Mutating a minibinder against a Nostoc dioxygenase domain

The surface this binder covers has two exposed beta-strand edges and, between them, a largely hydrophobic patch beside the N-terminal helix. It belongs to an Fe2OG dioxygenase domain-containing protein from Nostoc sphaeroides. Every structure and every effect on binding described here is computed rather than measured.

Target sequence: MELGFVKKRIEKFVDIKFNSVLANLYRDGSDSNGWHSDNEKELGENPIIASLSLGASRKFKLRNNRNGENIDLILENGSLLIMAGSTQTYWKHTVPKTRQNVSPRINLTYRVVNNLNP

Starting binder, 63 residues: MELILIELDLSDKEKENLLRKLQKKPNGLMLELKKALSDDDPRVIKVKISGKGIEVEIIFKDD

Predicted starting complex, target first:
């Protein structure tokens, strides 16, 4: 069962075809991803993003840019997080560091990158 | 805002195999991603290695 099979299964669920994947390896709790939005111009407005987590559970936090509202999730092995609508416009997200002894985590973020053939 | 969190229908063995294949040092993540996508000829457009982790971005070329 390879990444192509996983991609097709995710695409079937969300009914769109992804043309890119961003892979992040978090080797231990000291690896992190700072507050950001997936708002590169090539992703367009209101991108649909599918994020598959493999391995150790890690906290995943979202914060509203305007009012500071927080959403805290724990992304476990095999979980798929779909972010859509105006999420990347109005929210930032992070995978914070942890002092806990955790095993590696891999995240596969499937996205549609536009303007590949300008 | 739209958030949906589900469990993708993968067996424990499938998840273990994916995790094992993708945990290579250093630059191994890129190599394993390219191997895993061997039916296509993807283009690697970004590799970042830092004290915060390893990040690889791949574009699929199958249209």
């Amino acid at each position: 069962m390879e990444l192509g099979f996983v991609k097709k299964r995710i695409e079937k669920f969300v009914d769109i075809k992804f043309n890119s994947v961003l892979a992040n390896l978090y080797r231990d709790g000291s690896d992190s991803n700072g507050w950001h939005s997936d708002n590169e111009k090539e992703l367009g407005e209101n991108p649909i993003i599918a994020s598959l987590s493999l391995g150790a559970s890690r906290k995943f936090k979202l914060r509203n840019n305007r009012n500071g509202e927080n959403i805290d999730l724990i992304l476990e092995n095999g979980s798929l997080l779909i972010m859509a609508g105006s999420t990347q416009t109005y929210w930032k997200h992070t995978v914070p560091k942890t002092r806990q002894n955790v095993s590696p985590r891999i995240n596969l973020t499937y996205r549609v990158v536009n303007n590949l053939n300008p | 805002m739209e958030l949906i969190l589900i469990e993708l229908d993968l067996s424990d063995k499938e998840k273990e195999n994916l995790l094992r294949k993708l945990q290579k040092k250093p630059n191994g993540l890129m190599l394993e991603l390219k191997k895993a996508l061997s039916d296509d000829d993807p283009r690697v457009i970004k590799v970042k290695i830092s004290g915060k982790g390893i990040e690889v971005e791949i574009i699929f070329k199958d249209d």

The binder's first strand pairs with the target edge from Leu80 to Ala84, and its third strand with the target edge from Asn19 to Leu25. Its two helices lay leucines over target Leu3, Ala23, Leu54 and Ile106. Mutations are always in the binder, and each candidate is built on and compared with the reference, the best design so far.

Candidate 1, Leu5Lys/Gly53Arg, ranks higher than the starting design. In the first strand, Lys5 gives up the leucine's contact with target Leu81 but stays against Leu75, adding a salt bridge to target Glu76 and a hydrogen bond to the target's Ile74 backbone. In the third strand, Gly53 offered only a backbone hydrogen bond to target Asp31. Arginine lies against target Tyr26 and Asp31 and hydrogen-bonds to Asn24, Asn33 and the Ser32 backbone. Both long, basic side chains seem suited to their polar surroundings, and both are carried forward.

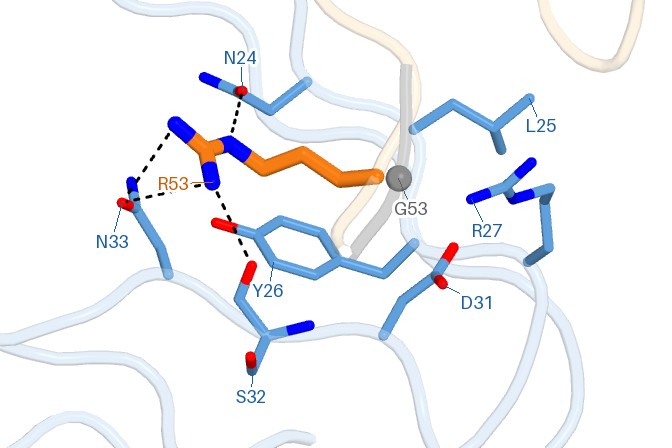
Gly53Arg, with the old residue in gray, the new side chain in orange and target residues, including Asn24, Tyr26, Asp31 and Asn33, in blue. These views use one predicted model apiece and draw its polar contacts as dashes; a bond that most other predictions lack is treated as absent in the text.

Candidate 2, Glu2Ile/Lys15Arg, is a poorer predicted binder. Ile2 keeps the glutamate's backbone hydrogen bonds to target Ala84 and Thr87. Arg15, in the first helix, stays on target Leu54 and Asn77, adding contact with Gly78 and a hydrogen bond to the Asn77 backbone. These contacts do not explain the loss, and the reference stands.

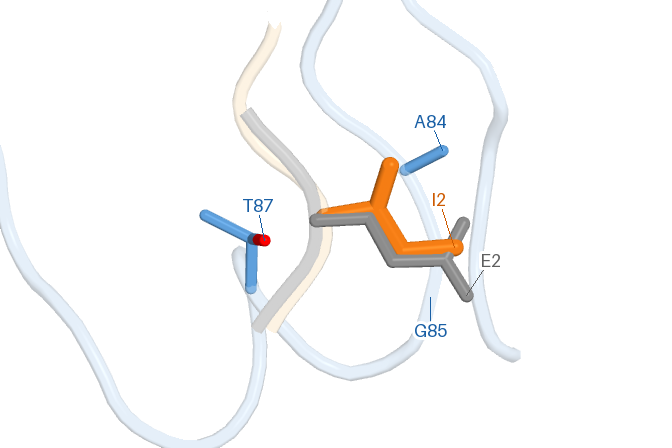
Glu2Ile beside target Ala84, Gly85 and Thr87.

Candidate 3, Glu14Phe/Ser50Asp/Ile54Leu/Glu55Asp, ranks lower. Phe14 gains a footing on target Glu2, Phe5 and Val6, and Asp55 trades packing on target Leu22 for a hydrogen bond to Asn24. However, positions 50 and 54 let go of target Arg27, Leu54 no longer packs against target Leu25, and binder Arg53 loses target Asn24. The losses around the third strand may outweigh the new aromatic contact.

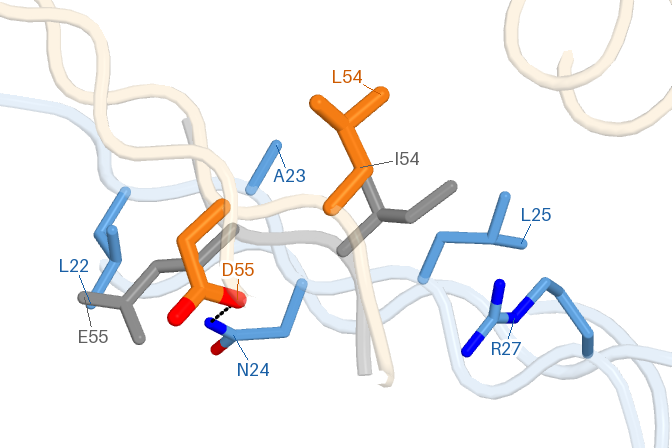
Ile54Leu/Glu55Asp along target Leu22, Asn24, Leu25 and Arg27.

Candidate 4, Asp41Asn/Pro42Met, brings a predicted gain and becomes the reference. Neither original residue, where a loop enters the second strand, had a steady target contact. Asn41 still has none, while Met42 reaches target Met1. That hydrophobic contact may help, but so might removing a charge or freeing the backbone from proline.

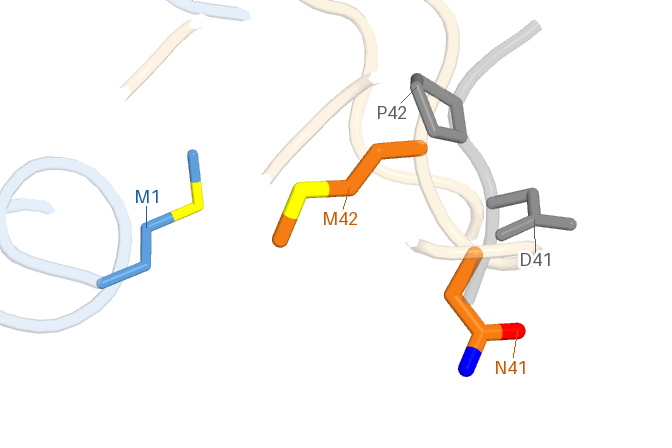
Asp41Asn/Pro42Met with target Met1.

Candidate 5, Glu2Ile/Val56Ala, ranks far lower. Ile2 again preserves its contacts, and Ala56 pairs with the backbone of target Ala23 just as valine did. Elsewhere, binder Leu8, Leu18 and Leu22 each lose a contact with the target's N-terminal helix. Glu2Ile has now appeared in two losses, although nothing local shows why.

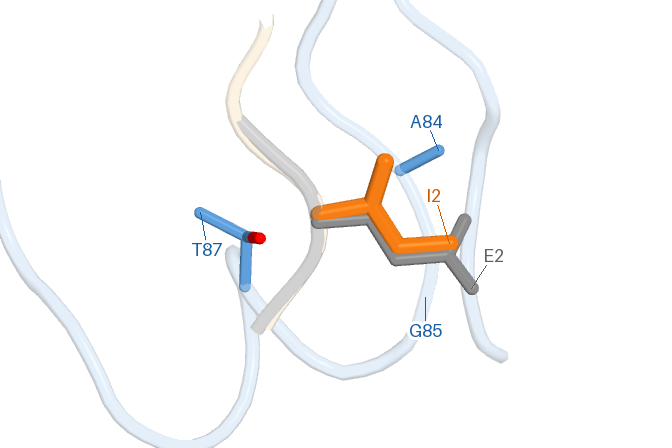
Glu2Ile with target Ala84, Gly85 and Thr87.

Candidate 6, Leu3Lys/Gln23Ile/Gly51Lys/Val56Ala, is a better predicted binder, and all four mutations enter the reference. In the first helix, Gln23 touched only target Pro104, whereas isoleucine also reaches target Leu54, Arg105 and Ile106, a plausible fit to this mostly hydrophobic patch. Lys3 keeps target Leu62 but exchanges Ile71, Leu81 and Met83 for Thr87 and Trp91. Loop position 51 still only grazes the target, and Ala56 keeps its backbone pairing. No mutation can take sole credit, but alanine at 56 appears tolerable here.

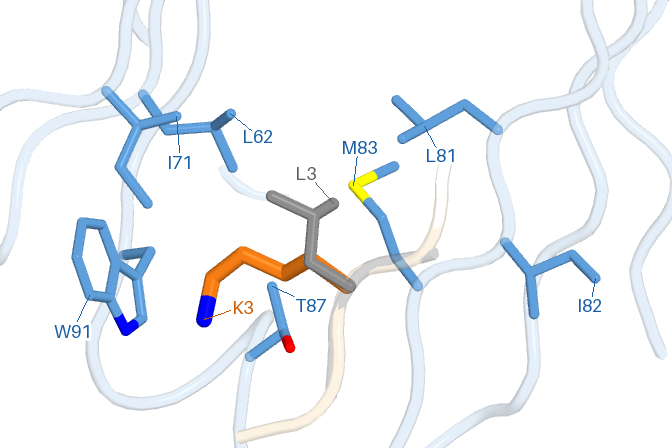
Leu3Lys among target Leu62, Ile71, Leu81, Met83, Thr87 and Trp91.

Candidate 7, Glu7Gly/Ala36Glu, is predicted to be strongly deleterious. Both original residues were at the fringe of the interface. Glu36, in the second helix, now meets target Met1 and Leu3, while Gly7 pairs with the backbone of target Leu80. Binder Lys3 takes over from Glu2 in pairing with target Ala84, and binder Lys5 pairs with target Ile82. The first strand thus seems to slip by one residue, which may explain the loss.

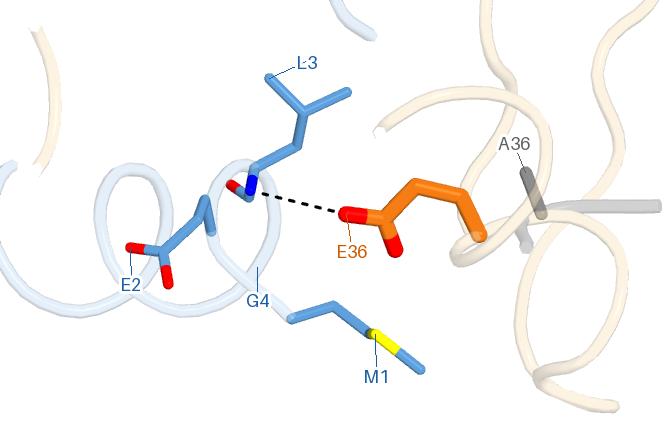
Ala36Glu beside target Met1, Glu2, Leu3 and Gly4.

For candidate 8, Met1Ile/Glu2Asn/Ile4Arg/Leu10Phe, predicted binding is much weaker. Ile1 gains target Ile71, Thr87 and Trp91, Phe10 adds target Leu52, and positions 2 and 4 keep their backbone pairing. Against that, binder Lys3 loses target Thr87 and Trp91. Replacing a beta-branched isoleucine might also unsettle the strand, but the cause is not isolated.

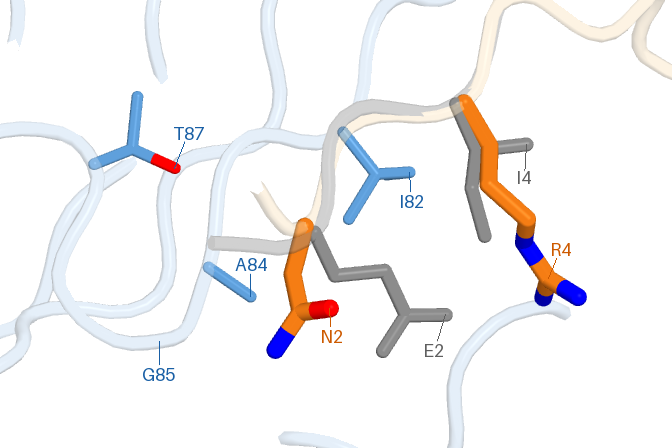
Glu2Asn/Ile4Arg along target Ile82, Ala84, Gly85 and Thr87.

Candidate 9, Lys15Arg/Lys21Arg, gives a large predicted loss. Arg15 hydrogen-bonds to the backbone of target Asn77, which lysine only brushed, and Arg21 preserves the salt bridge to target Glu2. Packing on target Phe13, Leu22 and Ile106 thins elsewhere, yet the contacts hardly account for such a drop from two charge-conserving helix mutations.

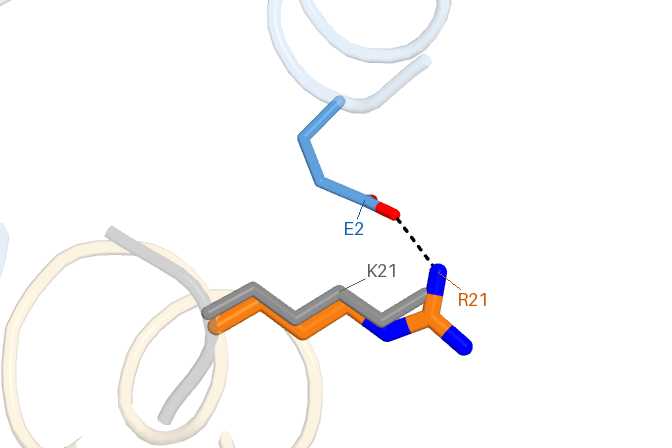
Lys21Arg next to target Glu2.

Candidate 10, Ile6Pro/Arg43Lys, ranks lower. Ile6 rested on target Phe13 and Leu80 and paired with the latter's backbone. Proline, which has no amide hydrogen to donate, retains only a glancing contact with target Leu80. Lys43 also drops the arginine's contact with target Pro118, though the interrupted strand pairing seems the likelier cause.

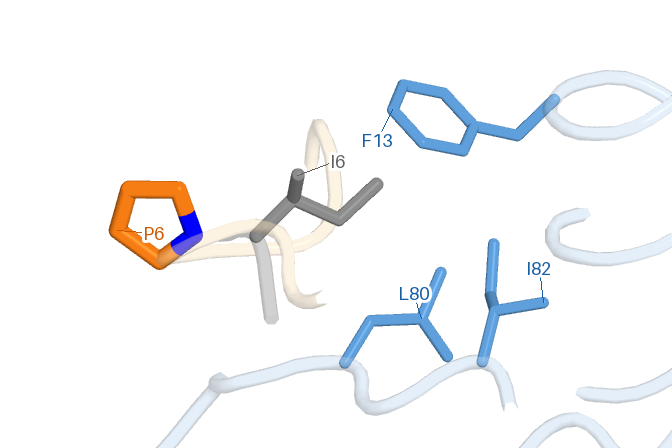
Ile6Pro near target Phe13, Leu80 and Ile82.

Candidate 11, Glu2Trp/Ile58Phe, is a much poorer predicted binder. Both strand positions keep their backbone pairing and add packing, Trp2 on target Ala84 and Phe58 on target Leu3 and Val21. Meanwhile binder Lys3 loses target Thr87 and Trp91, and binder Lys5 loses target Ser79. The added bulk may disturb how the strands sit.

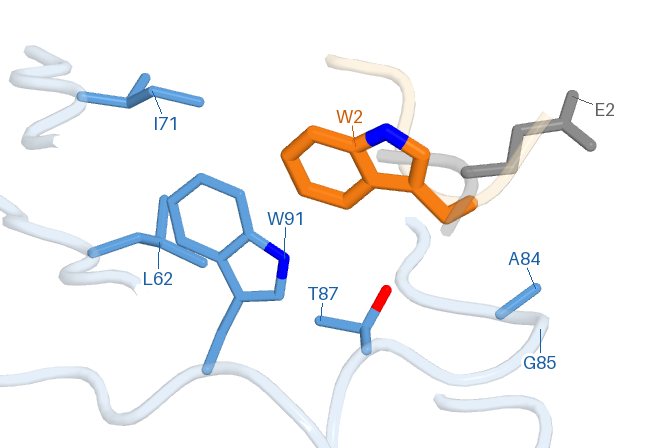
Glu2Trp amid target Leu62, Ile71, Ala84, Thr87 and Trp91.

Candidate 12, Lys5Ile/Leu29Phe/Lys52Asn/Arg53Lys, ranks far lower. Ile5 swaps its polar contacts for packing on target Leu73 and Leu81, Phe29 spreads from the second helix onto target Asn24 and Leu25, and Asn52 keeps the backbone pairing with target Ser32. Of the arginine's network, Lys53 retains only a hydrogen bond to target Asn33. An amine probably cannot stand in for the broad guanidinium group, although the other mutations may contribute.

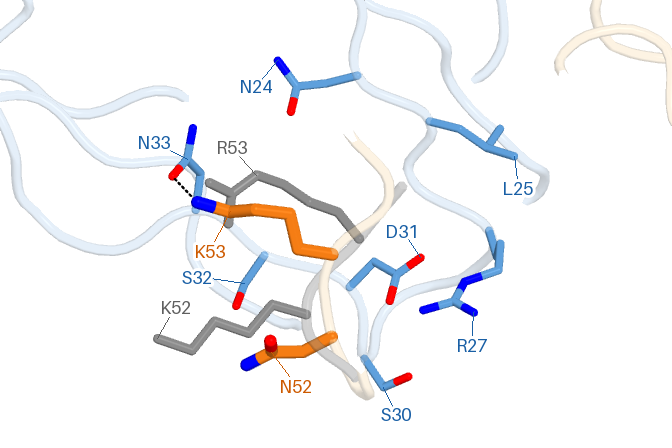
Lys52Asn/Arg53Lys beside target Asn24, Asp31, Ser32 and Asn33.

With candidate 13, Leu10Gly/Leu29Tyr, predicted binding is far weaker. Glycine removes the loop side chain that lay on target Phe5 and Arg9. Tyr29 keeps target Ala23 and Ile106, adding Leu25 and a hydrogen bond to the Ala23 backbone, while binder Lys3 loses its packing. A looser loop, an oversized ring or both could be responsible.

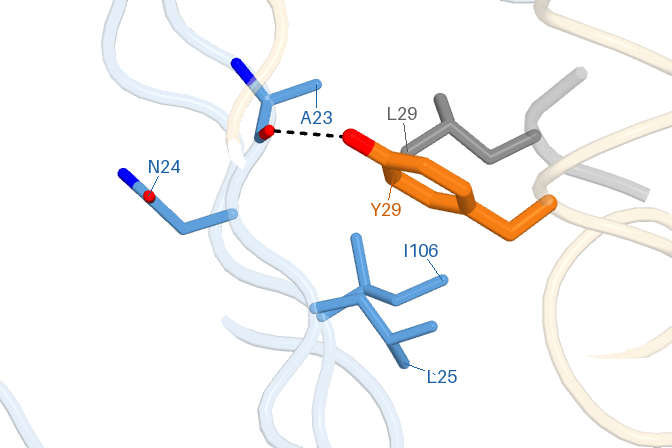
Leu29Tyr with target Ala23, Asn24, Leu25 and Ile106.

Candidate 14, Lys3Leu/Lys5Ile, is predicted to be neutral, and the reference stays. Leu3 leaves target Thr87 and Trp91 to return to Leu81 and Met83. Ile5 gives up the salt bridge to target Glu76 for packing on Leu73 and Leu81, and binder Met1 regains target Ile71 and Trp91. Hydrophobic packing apparently serves about as well as the lysine pair, hinting that the earlier gains owed more to their companion mutations.

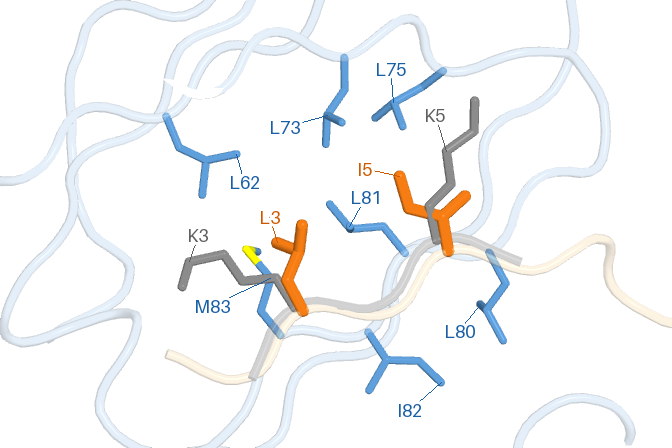
Lys3Leu/Lys5Ile against target Leu62, Leu73, Leu75, Leu81 and Met83.

Candidate 15, Glu32Gly/Arg53Lys, ranks far lower. The complex cannot be modelled with confidence, so its contacts are unknown. In the reference, binder Glu32 hydrogen-bonds to the backbone of target Glu2 and Leu3, at the start of a helix, where a carboxylate is typically favorable. Glycine would remove that interaction and could weaken the binder's second helix, while lysine again puts the arginine's network at risk.

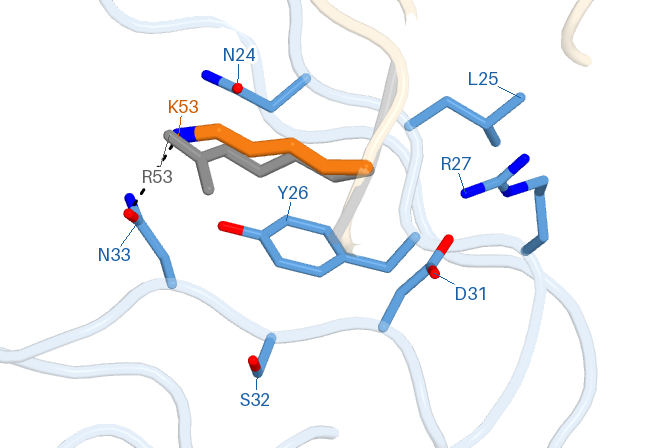
Arg53Lys with target Asn24, Tyr26, Asp31, Ser32 and Asn33.

Candidate 16, Lys5Leu/Glu57Ser, brings a large predicted loss. Leu5 exchanges its polar contacts for a seat on target Leu73, Leu75 and Leu81. Ser57 loses the salt bridge to target Arg111 and only skims target Leu22, and binder Glu32 loosens its hold on the target's N-terminus. Since candidate 14 tolerates a hydrophobic residue at position 5, suspicion falls more on Glu57Ser.

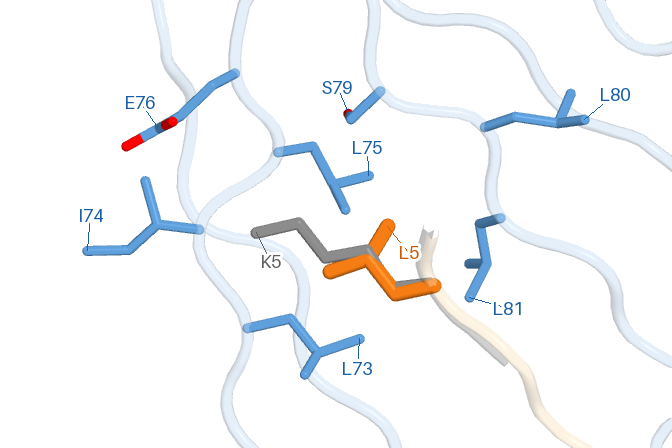
Lys5Leu beside target Leu73, Leu75, Glu76 and Leu81.

Candidate 17, Ile4Ala/Ile6Val/Leu10Gln/Glu55Asp, is predicted to be strongly deleterious. No reliable bound arrangement emerges, so only the old contacts can guide us. Ile4 paired with target Ile82, Ile6 covered target Phe13 and Leu80, and Leu10 lay on target Phe5 and Arg9, while binder Glu55 made little contact. Trimming so much hydrophobic surface from the first strand and its loop may undo that side of the interface.

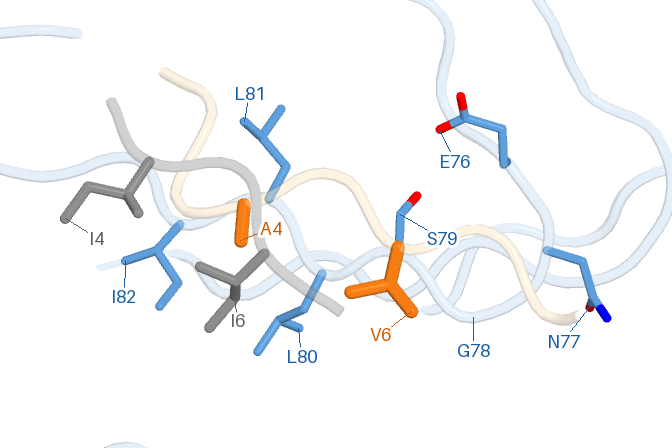
Ile4Ala/Ile6Val, laid onto the reference's pose, along target Glu76 to Ile82.

The best design overall is candidate 6, which carries Leu3Lys/Leu5Lys/Gln23Ile/Asp41Asn/Pro42Met/Gly51Lys/Gly53Arg/Val56Ala relative to the start. It ranks far higher than the starting binder, and its interface is confidently predicted.

Final sequence: MEKIKIELDLSDKEKENLLRKLIKKPNGLMLELKKALSDDNMRVIKVKISKKRIEAEIIFKDD

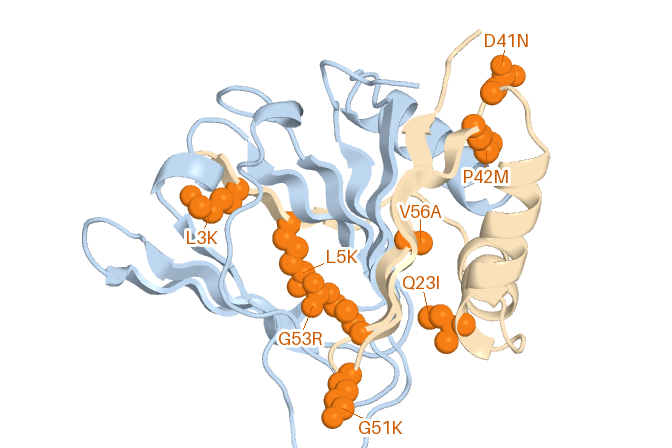
The whole final complex, with the target in pale blue, the binder in pale orange and the side chains that differ from the start as orange spheres.

The predictions favor a binder that pairs with both target strand edges, through binder positions 2, 4 and 6 on one side and 54, 56, 58 and 60 on the other. Between them they favor aliphatic side chains: binder Ile6, Leu8 and Leu10 against the target's N-terminal helix, and binder Leu18, Leu19, Leu22, Ile23 and Leu29 over the patch around target Leu54 and Ile106. At the rim, the favored design places binder Arg53 among target Asn24, Tyr26 and Asn33, binder Glu57 opposite target Arg111, and binder Glu32 and Met42 at the target's N-terminus. Binder positions 3 and 5 accept either two lysines or leucine with isoleucine.

Because no mutation was tested alone, the warnings are also inferences. The predictions disfavor designs with glycine or proline in the first strand, aromatic rings at position 29, lysine at 53 or aspartate at 55, and those that replace binder Glu2, Leu10 or Lys15. Extra contacts alone often bring no predicted gain, and the favored designs add them while keeping both strands paired and in register.